# Editing an antibody Fv against a HicA family toxin

The starting design is an antibody Fv whose heavy and light loops gather around a short turn and its flanking strands on the target, a type II toxin-antitoxin system HicA family toxin from Actinomycetes.

Target sequence: MVSEQSSRKVAKLLREAGWVPAADFVGSHRKWVSPQGRMMSIPEGHRMISPGVVRKIVKAIEENADDDI

Starting design: VH: QVQLQQSGPGLVKPSQTLSLTCGISGDSVTNTSSLWNWLRQSPSRGLEWLGRTYYDSKWQNDYAVSMKSRITINPDTSRNQFSLQLNSVTPEDTAVYYCARISTKIKSSNNKDLAVWGRGTLVTVSS VL: QSVLTQPPSASGTPGQRVTISCSGSSSNKLNNLFNWYQQVPGKPPKLLIYYNNKRPSGVSDRFSGSKSGTSASLAISGLQSEDEADYYCEAIEVNTAERVFGGGTKLTVL

Co-folded model of the target and the binder:
Amino acid sequence: MVSEQSSRKVAKLLREAGWVPAADFVGSHRKWVSPQGRMMSIPEGHRMISPGVVRKIVKAIEENADDDI
Amino acid sequence: QVQLQQSGPGLVKPSQTLSLTCGISGDSVTNTSSLWNWLRQSPSRGLEWLGRTYYDSKWQNDYAVSMKSRITINPDTSRNQFSLQLNSVTPEDTAVYYCARISTKIKSSNNKDLAVWGRGTLVTVSS
Amino acid sequence: QSVLTQPPSASGTPGQRVTISCSGSSSNKLNNLFNWYQQVPGKPPKLLIYYNNKRPSGVSDRFSGSKSGTSASLAISGLQSEDEADYYCEAIEVNTAERVFGGGTKLTVL
């Protein structure tokens, strides 16, 4: 189960997964780019990020992870 | 293993539309872990990325800023392929065109398929 | 100005180590996760190095990559005649998610 998360925690997860934010905000949102060129617009200007958006971000991060153990 | 089969005409007249298709085997165009890209290469401009399509909750498209007004990339789920349309071509659009699949998922035992390119299609724009 | 700059040519003799540089302009424009491609004439580019220093399965450990800030380097040790090819670096422009390539380096094995 995935709950809402602070924008600071979400940004940390993205950075740790190799995503890089665009230079500028567009309104309350900023684009982040994955190591492979996938883009997501993140409502980073909000204090909390909804469970639906958090779920999408976690899924994208997991798709980039090395899962060979 | 993933393979890409390119098709389309090699000669296009100026002002017409360049249309190419990339068939996919060993993967699905709807695979959420795959980015479907078009690129081109010419002696004067080198390698250029043109755009991509991919499925993430809905179909997403990103296009190079320089091409944005003339380019369309579409998936075809029923035929398991994706296409490139470039409108209003000029001789400067003459190049070898490539489709490429970029994986967003990394597995150390199968990371040869991270970037798979088609063989390329030479498209000449000439009257 | 130029986004990714590579020397147009490089050369070495069999057995030597050769490096190819790739210089970016600003870290705020590129993601500084460099990929390297090898292109043999008449064939499409083939991925050699991804995420600065990782090798896909099947790529010889004679190929290695590194990054320093906004610049990257490809090293080829134990140079062989089949290494004669064009080499391209690549990174992603952060604001547009465009893939950006260097101009390429033609490696000649003497």

Numbering is sequential along each chain. Binder residues are marked heavy or light, and all others belong to the target. Both chains surround the turn at Pro35, Gln36 and Gly37, while heavy CDR3 reaches the acidic end from Glu63 onward. All structures and binding effects here are inferred by computation, not observed in experiments.

## Round 1: heavy Leu35Trp, heavy Thr104His, light Arg99Thr

What do three edits around Gln36 do? Predicted affinity decreases sharply. All three original residues contact Gln36, so crowding or lost hydrogen bonds may be responsible, but the variant cannot be placed reliably enough to tell.

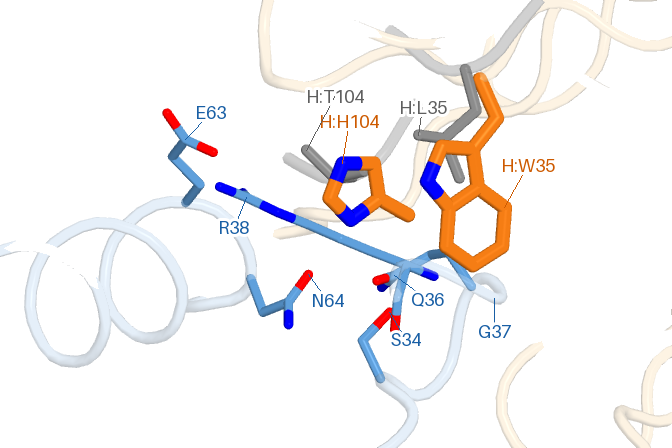
Heavy Thr104His and Leu35Trp are overlaid on the parent's pose near target Gln36, Gly37 and Asn64, with old side chains gray, new ones orange and target residues blue. In every panel, a dashed line is a polar contact in that particular model; the text goes by what most predictions agree on, which may be fewer bonds.

## Round 2: heavy Asp56Glu, Lys105Arg and Asn110Ser

Do charge-preserving edits matter? Predicted binding stays about level. Heavy Glu56 keeps the salt bridge to Arg38, and heavy Arg105 adds one to Asp67, which heavy Lys107 stops touching. Heavy position 110 has no steady contact either way.

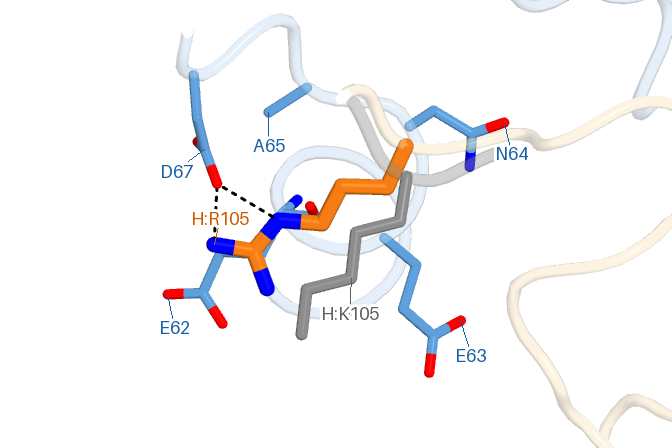
Heavy Lys105Arg appears beside target Glu62, Glu63 and Asp67.

## Round 3: heavy Asp56Glu and Ile106Ala

What if the longer acid accompanies a smaller loop residue? The modelled interaction is essentially unchanged. The Arg38 salt bridge persists, though heavy Glu56 lies near the similarly charged Glu63. Heavy position 106 only grazes the target before and after.

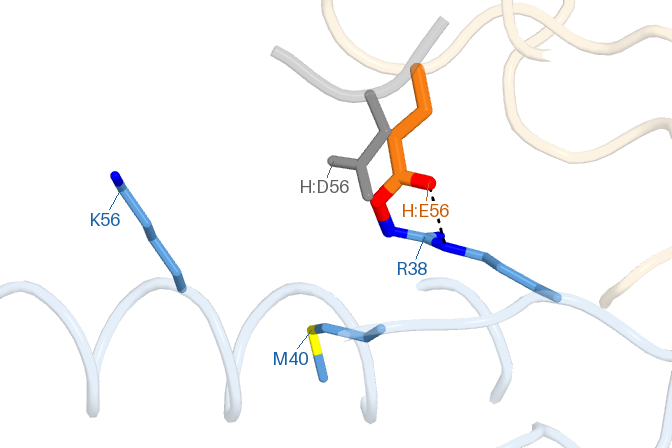
Heavy Asp56Glu is shown with target Arg38, Met40 and Lys56.

## Round 4: heavy Ile106Tyr, light Asn31Met

How do larger side chains fare at the margins? These are predicted to weaken binding. Both positions formerly brushed the target; now heavy Tyr106 rests against Gln36, and light Met31 against Val20 and Val33 through Pro35. The added contacts do not explain the decline.

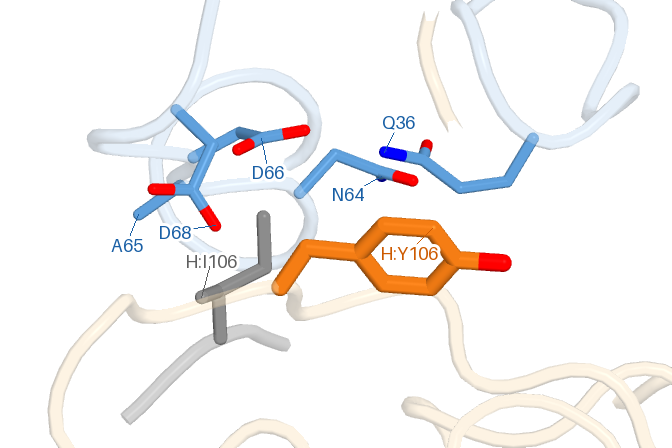
Heavy Ile106Tyr is drawn with target Gln36, Ala65 and Asp66.

## Round 5: heavy Ser33Thr and Leu114Tyr

What do an extra methyl group and an aromatic ring bring? The modelled interaction gets stronger. Heavy Thr33 settles against Glu63, which serine hardly reached, and heavy Tyr114 makes a new contact with Gln36. Hydrogen bonds to Gln36, Asp67 and Asp68 appear elsewhere. Either edit may fill spare space, and both pass into the new parent.

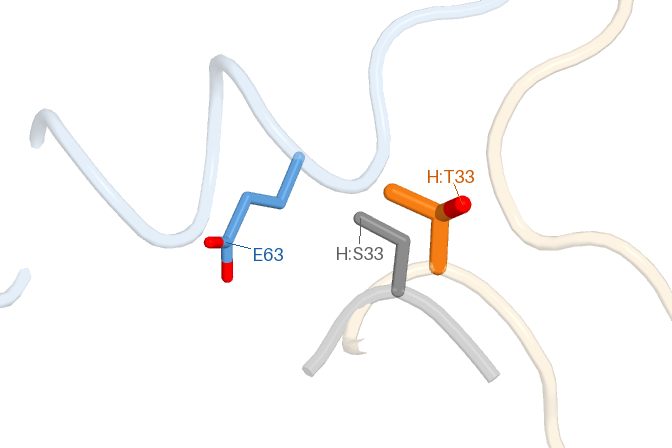
Heavy Ser33Thr appears next to target Glu63.

## Round 6: heavy Thr104Ala, light Val94Ile

What follows from shrinking one side chain and extending another? The pair is predicted to impair binding severely. Heavy Thr104 nestles against Gln36 and Asn64 and hydrogen-bonds to the Glu63 backbone, whereas alanine scarcely reaches them. Light Ile94 trades Val33 for Ala22. Losing threonine's link between turn and helix is a plausible cause, though not isolated.

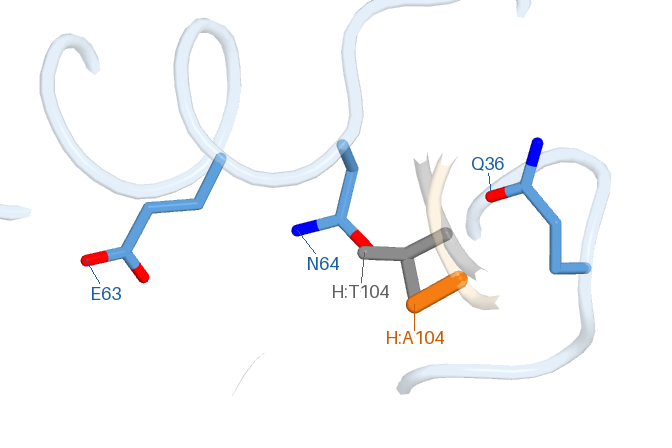
Heavy Thr104Ala is shown among target Gln36, Glu63 and Asn64.

## Round 7: heavy Ile106Val and Lys107Arg

Do conservative edits along the target's tail register? Predicted affinity hardly moves. Heavy Val106 retains packing with Asp66 and a backbone hydrogen bond with Asp67, which needs no particular side chain. Heavy position 107 remains peripheral.

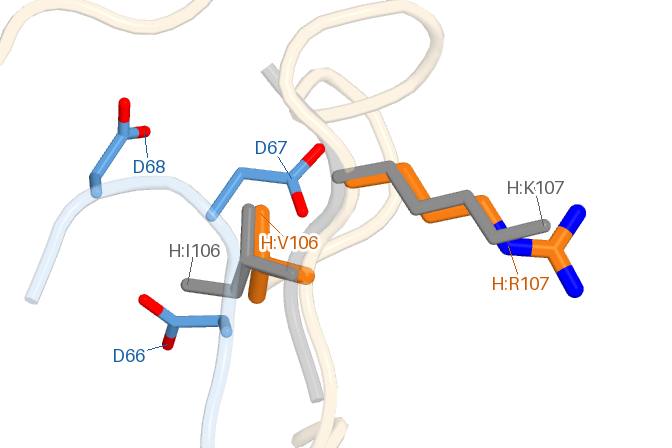
Heavy Ile106Val and Lys107Arg appear alongside target Asp66, Asp67 and Asp68.

## Round 8: heavy Arg52Phe, light Ala97Val

How does a more hydrophobic surface fare? It is predicted to destabilize the complex. In the parent, heavy Arg52 hydrogen-bonds to the Gly37 backbone and light Ala97 fits against Val33 and Met39. The variant docks differently, with both new residues on Lys12, perhaps because phenylalanine cannot supply that bond or valine needs more room.

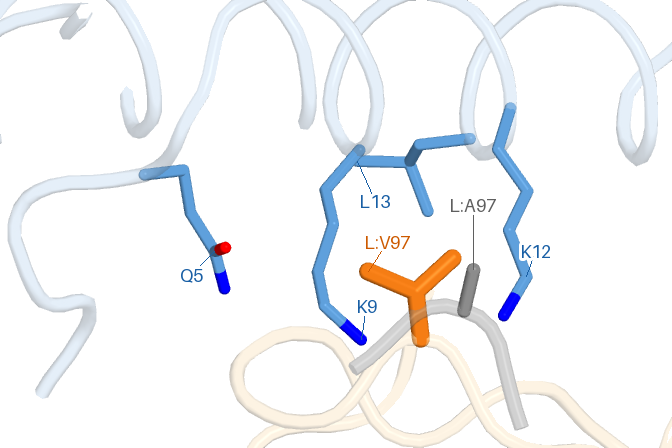
Light Ala97Val is drawn near target Lys9, Lys12 and Leu13, with the parent overlaid on the variant's pose.

## Round 9: heavy Thr32Val, Tyr54Ser and Ser108Lys

What comes of editing all three heavy loops? Predicted affinity increases, and this becomes the parent. Heavy Val32 replaces a hydrogen bond to Glu63 with packing, and its backbone bonds to Arg38. Heavy Ser54 largely releases Arg38, as heavy Lys108 does Asp67. Meanwhile heavy Asp56 pairs with Lys59, and heavy Gln60 bonds to the Met39 backbone. Removing the ring may let these neighbours settle.

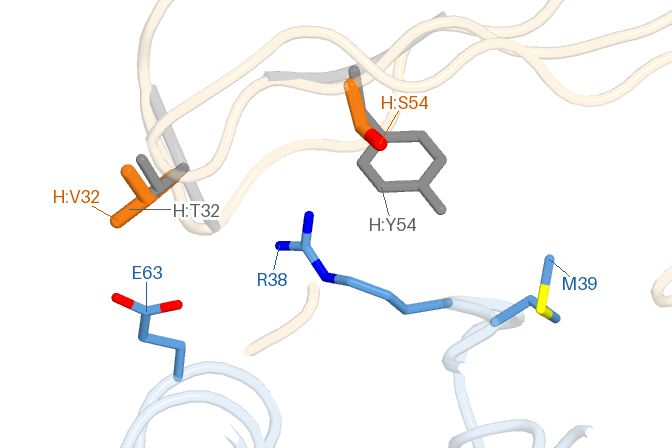
Heavy Thr32Val and Tyr54Ser are shown with target Arg38, Met39 and Glu63.

## Round 10: heavy Thr104Ser, light Val94Thr

What happens when two contacts become more polar? The modelled interaction gets weaker. Heavy Ser104 keeps threonine's hydrogen bonds but loses its packing against Gln36. Light Thr94 holds Val20 but gives up Pro21 and Val33. Nonpolar contact seems to matter at one or both sites.

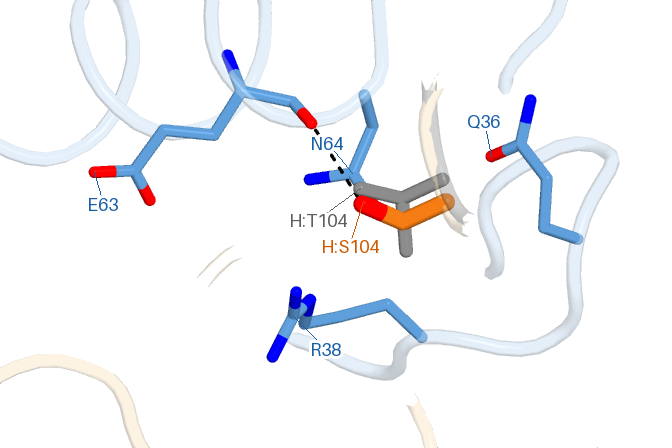
Heavy Thr104Ser appears among target Gln36, Arg38, Glu63 and Asn64.

## Round 11: heavy Asp56Glu, light Tyr51Arg

How do a longer acid and a new positive charge perform? Predicted affinity decreases. Heavy Glu56 switches its salt bridge from Lys59 to Arg38. Light Arg51 pairs with Asp66 but sacrifices tyrosine's contact with Pro35 and hydrogen bond to Gln36. Since earlier variants tolerate heavy Asp56Glu, the missing ring is the likelier cause, although the parent has since changed.

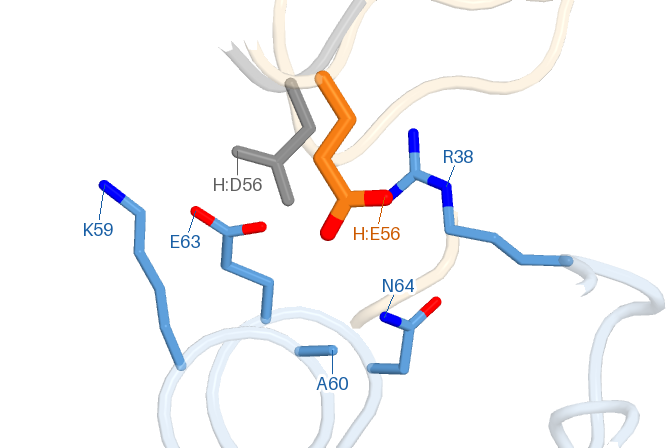
Heavy Asp56Glu is drawn beside target Arg38, Lys59 and Glu63.

## Round 12: heavy Ile106Trp, light Ile92Phe

What if two isoleucines become aromatic? The edits are predicted to destabilize the complex greatly. Heavy Trp106 loses the hold on Asp66, light Phe92 moves from Gln36 to Gly37, and the binder shifts, suggesting that the rings fit poorly.

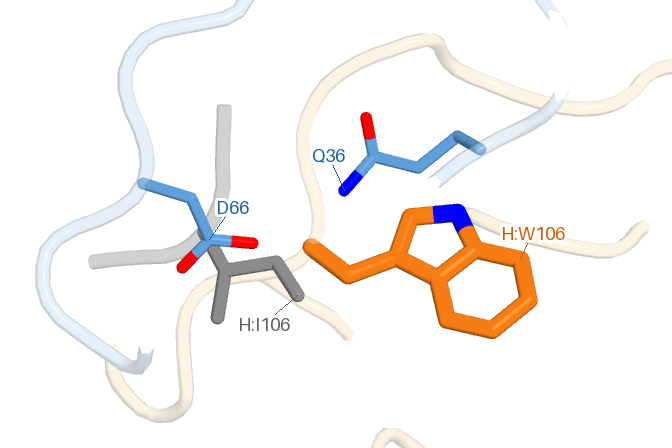
Heavy Ile106Trp is shown with target Gln36 and Asp66.

## Round 13: heavy Lys107Thr, light Tyr50Phe

Does removing a charge and a hydroxyl at the rim matter? Together they are predicted to improve binding, and both edits carry forward. Neither position does more than skim the target, before or after, so the effect may be indirect. Heavy Lys105, Ile106 and Lys108 gain contacts with Ala65, Ile69 and Asp68 respectively, while some packing around Gln36 is lost.

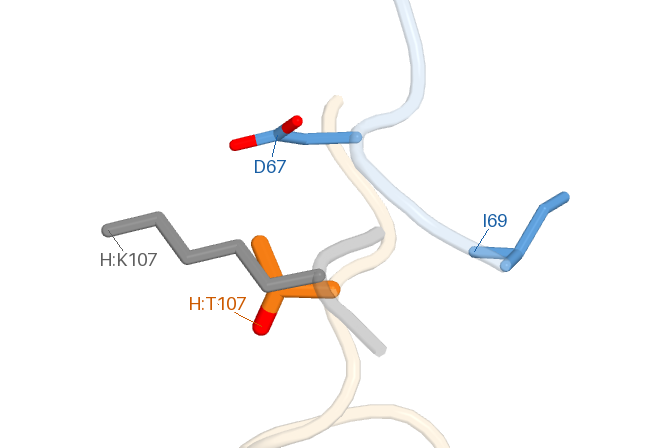
Heavy Lys107Thr appears near target Asp67 and Ile69.

## Round 14: heavy Ser54Trp and Asp56Trp

How do two tryptophans fare in heavy CDR2? The modelled interaction gets much weaker. Both lean on Arg38, and heavy Trp56 also lies along the target's helix. However, the Lys59 salt bridge disappears, and heavy Val32 and Leu35 lose contacts, so the bulk may displace more useful interactions.

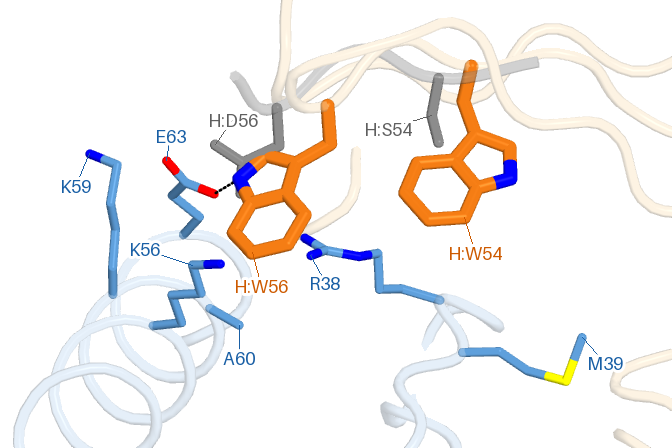
Heavy Ser54Trp and Asp56Trp are drawn with target Arg38, Lys59, Ala60 and Glu63.

## Round 15: heavy Leu35Tyr and Ile106Leu

What do a ring at the turn and different branching at the tail produce? Predicted affinity decreases steeply. Heavy Tyr35 still meets Gly37 and Arg38, while heavy Leu106 keeps its backbone bonds but loses Ile69. Heavy Val32 disengages and heavy Asp56 exchanges Lys59 for Arg38, possibly because the ring pushes on its surroundings.

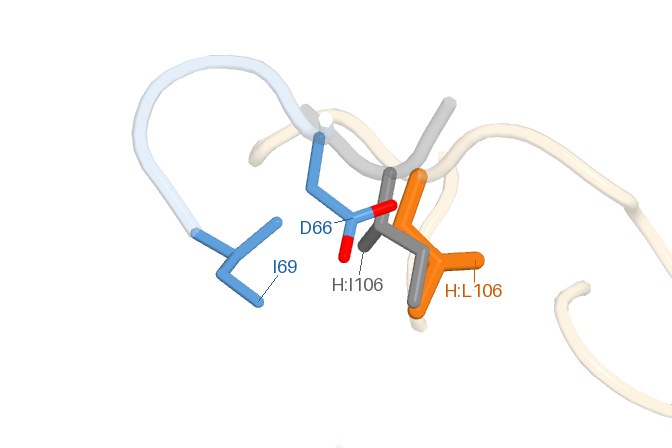
Heavy Ile106Leu is shown beside target Asp66 and Ile69.

## The best design and what the target wants

The round 13 design is the overall best, with far stronger predicted binding than the start. It carries heavy Thr32Val, Ser33Thr, Tyr54Ser, Lys107Thr, Ser108Lys and Leu114Tyr, plus light Tyr50Phe.

Final design: VH: QVQLQQSGPGLVKPSQTLSLTCGISGDSVTNVTSLWNWLRQSPSRGLEWLGRTSYDSKWQNDYAVSMKSRITINPDTSRNQFSLQLNSVTPEDTAVYYCARISTKITKSNNKDYAVWGRGTLVTVSS VL: QSVLTQPPSASGTPGQRVTISCSGSSSNKLNNLFNWYQQVPGKPPKLLIFYNNKRPSGVSDRFSGSKSGTSASLAISGLQSEDEADYYCEAIEVNTAERVFGGGTKLTVL

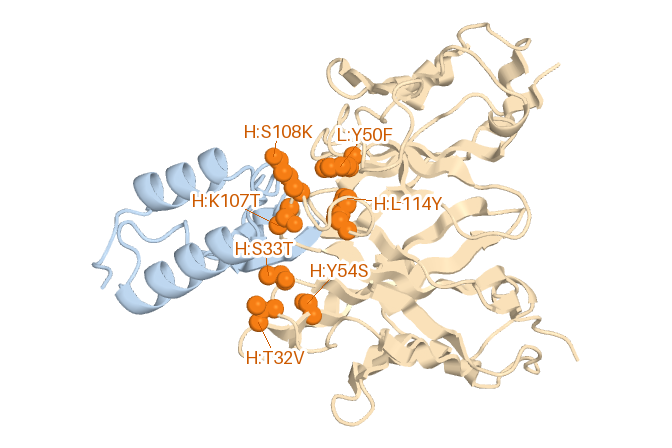
The final complex shows the target in pale blue and the binder in pale orange, with side chains that differ from the start as orange spheres.

Because the edits come in groups, each preference is an inference. At the turn, the predictions favor threonine at heavy 104, combining a hydroxyl with compact packing, and tyrosine at light 51, covering Pro35 while bonding to Gln36. They also favor keeping heavy Arg52 and light Arg99 as donors to the target's backbone, with aliphatic residues at heavy 35 and light 92, 94 and 97.

Near the helix, the favored combination is valine at heavy 32, a small residue at heavy 54 and aspartate at heavy 56 facing Lys59. Along the tail, it is backbone hydrogen bonding, isoleucine or perhaps valine at heavy 106, and lysine at heavy 108 opposite Asp68.

The predictions disfavor combinations that trim heavy Thr104 or place aromatic rings at heavy 35, 52, 56 or 106 or light 92, even when those rings add contacts.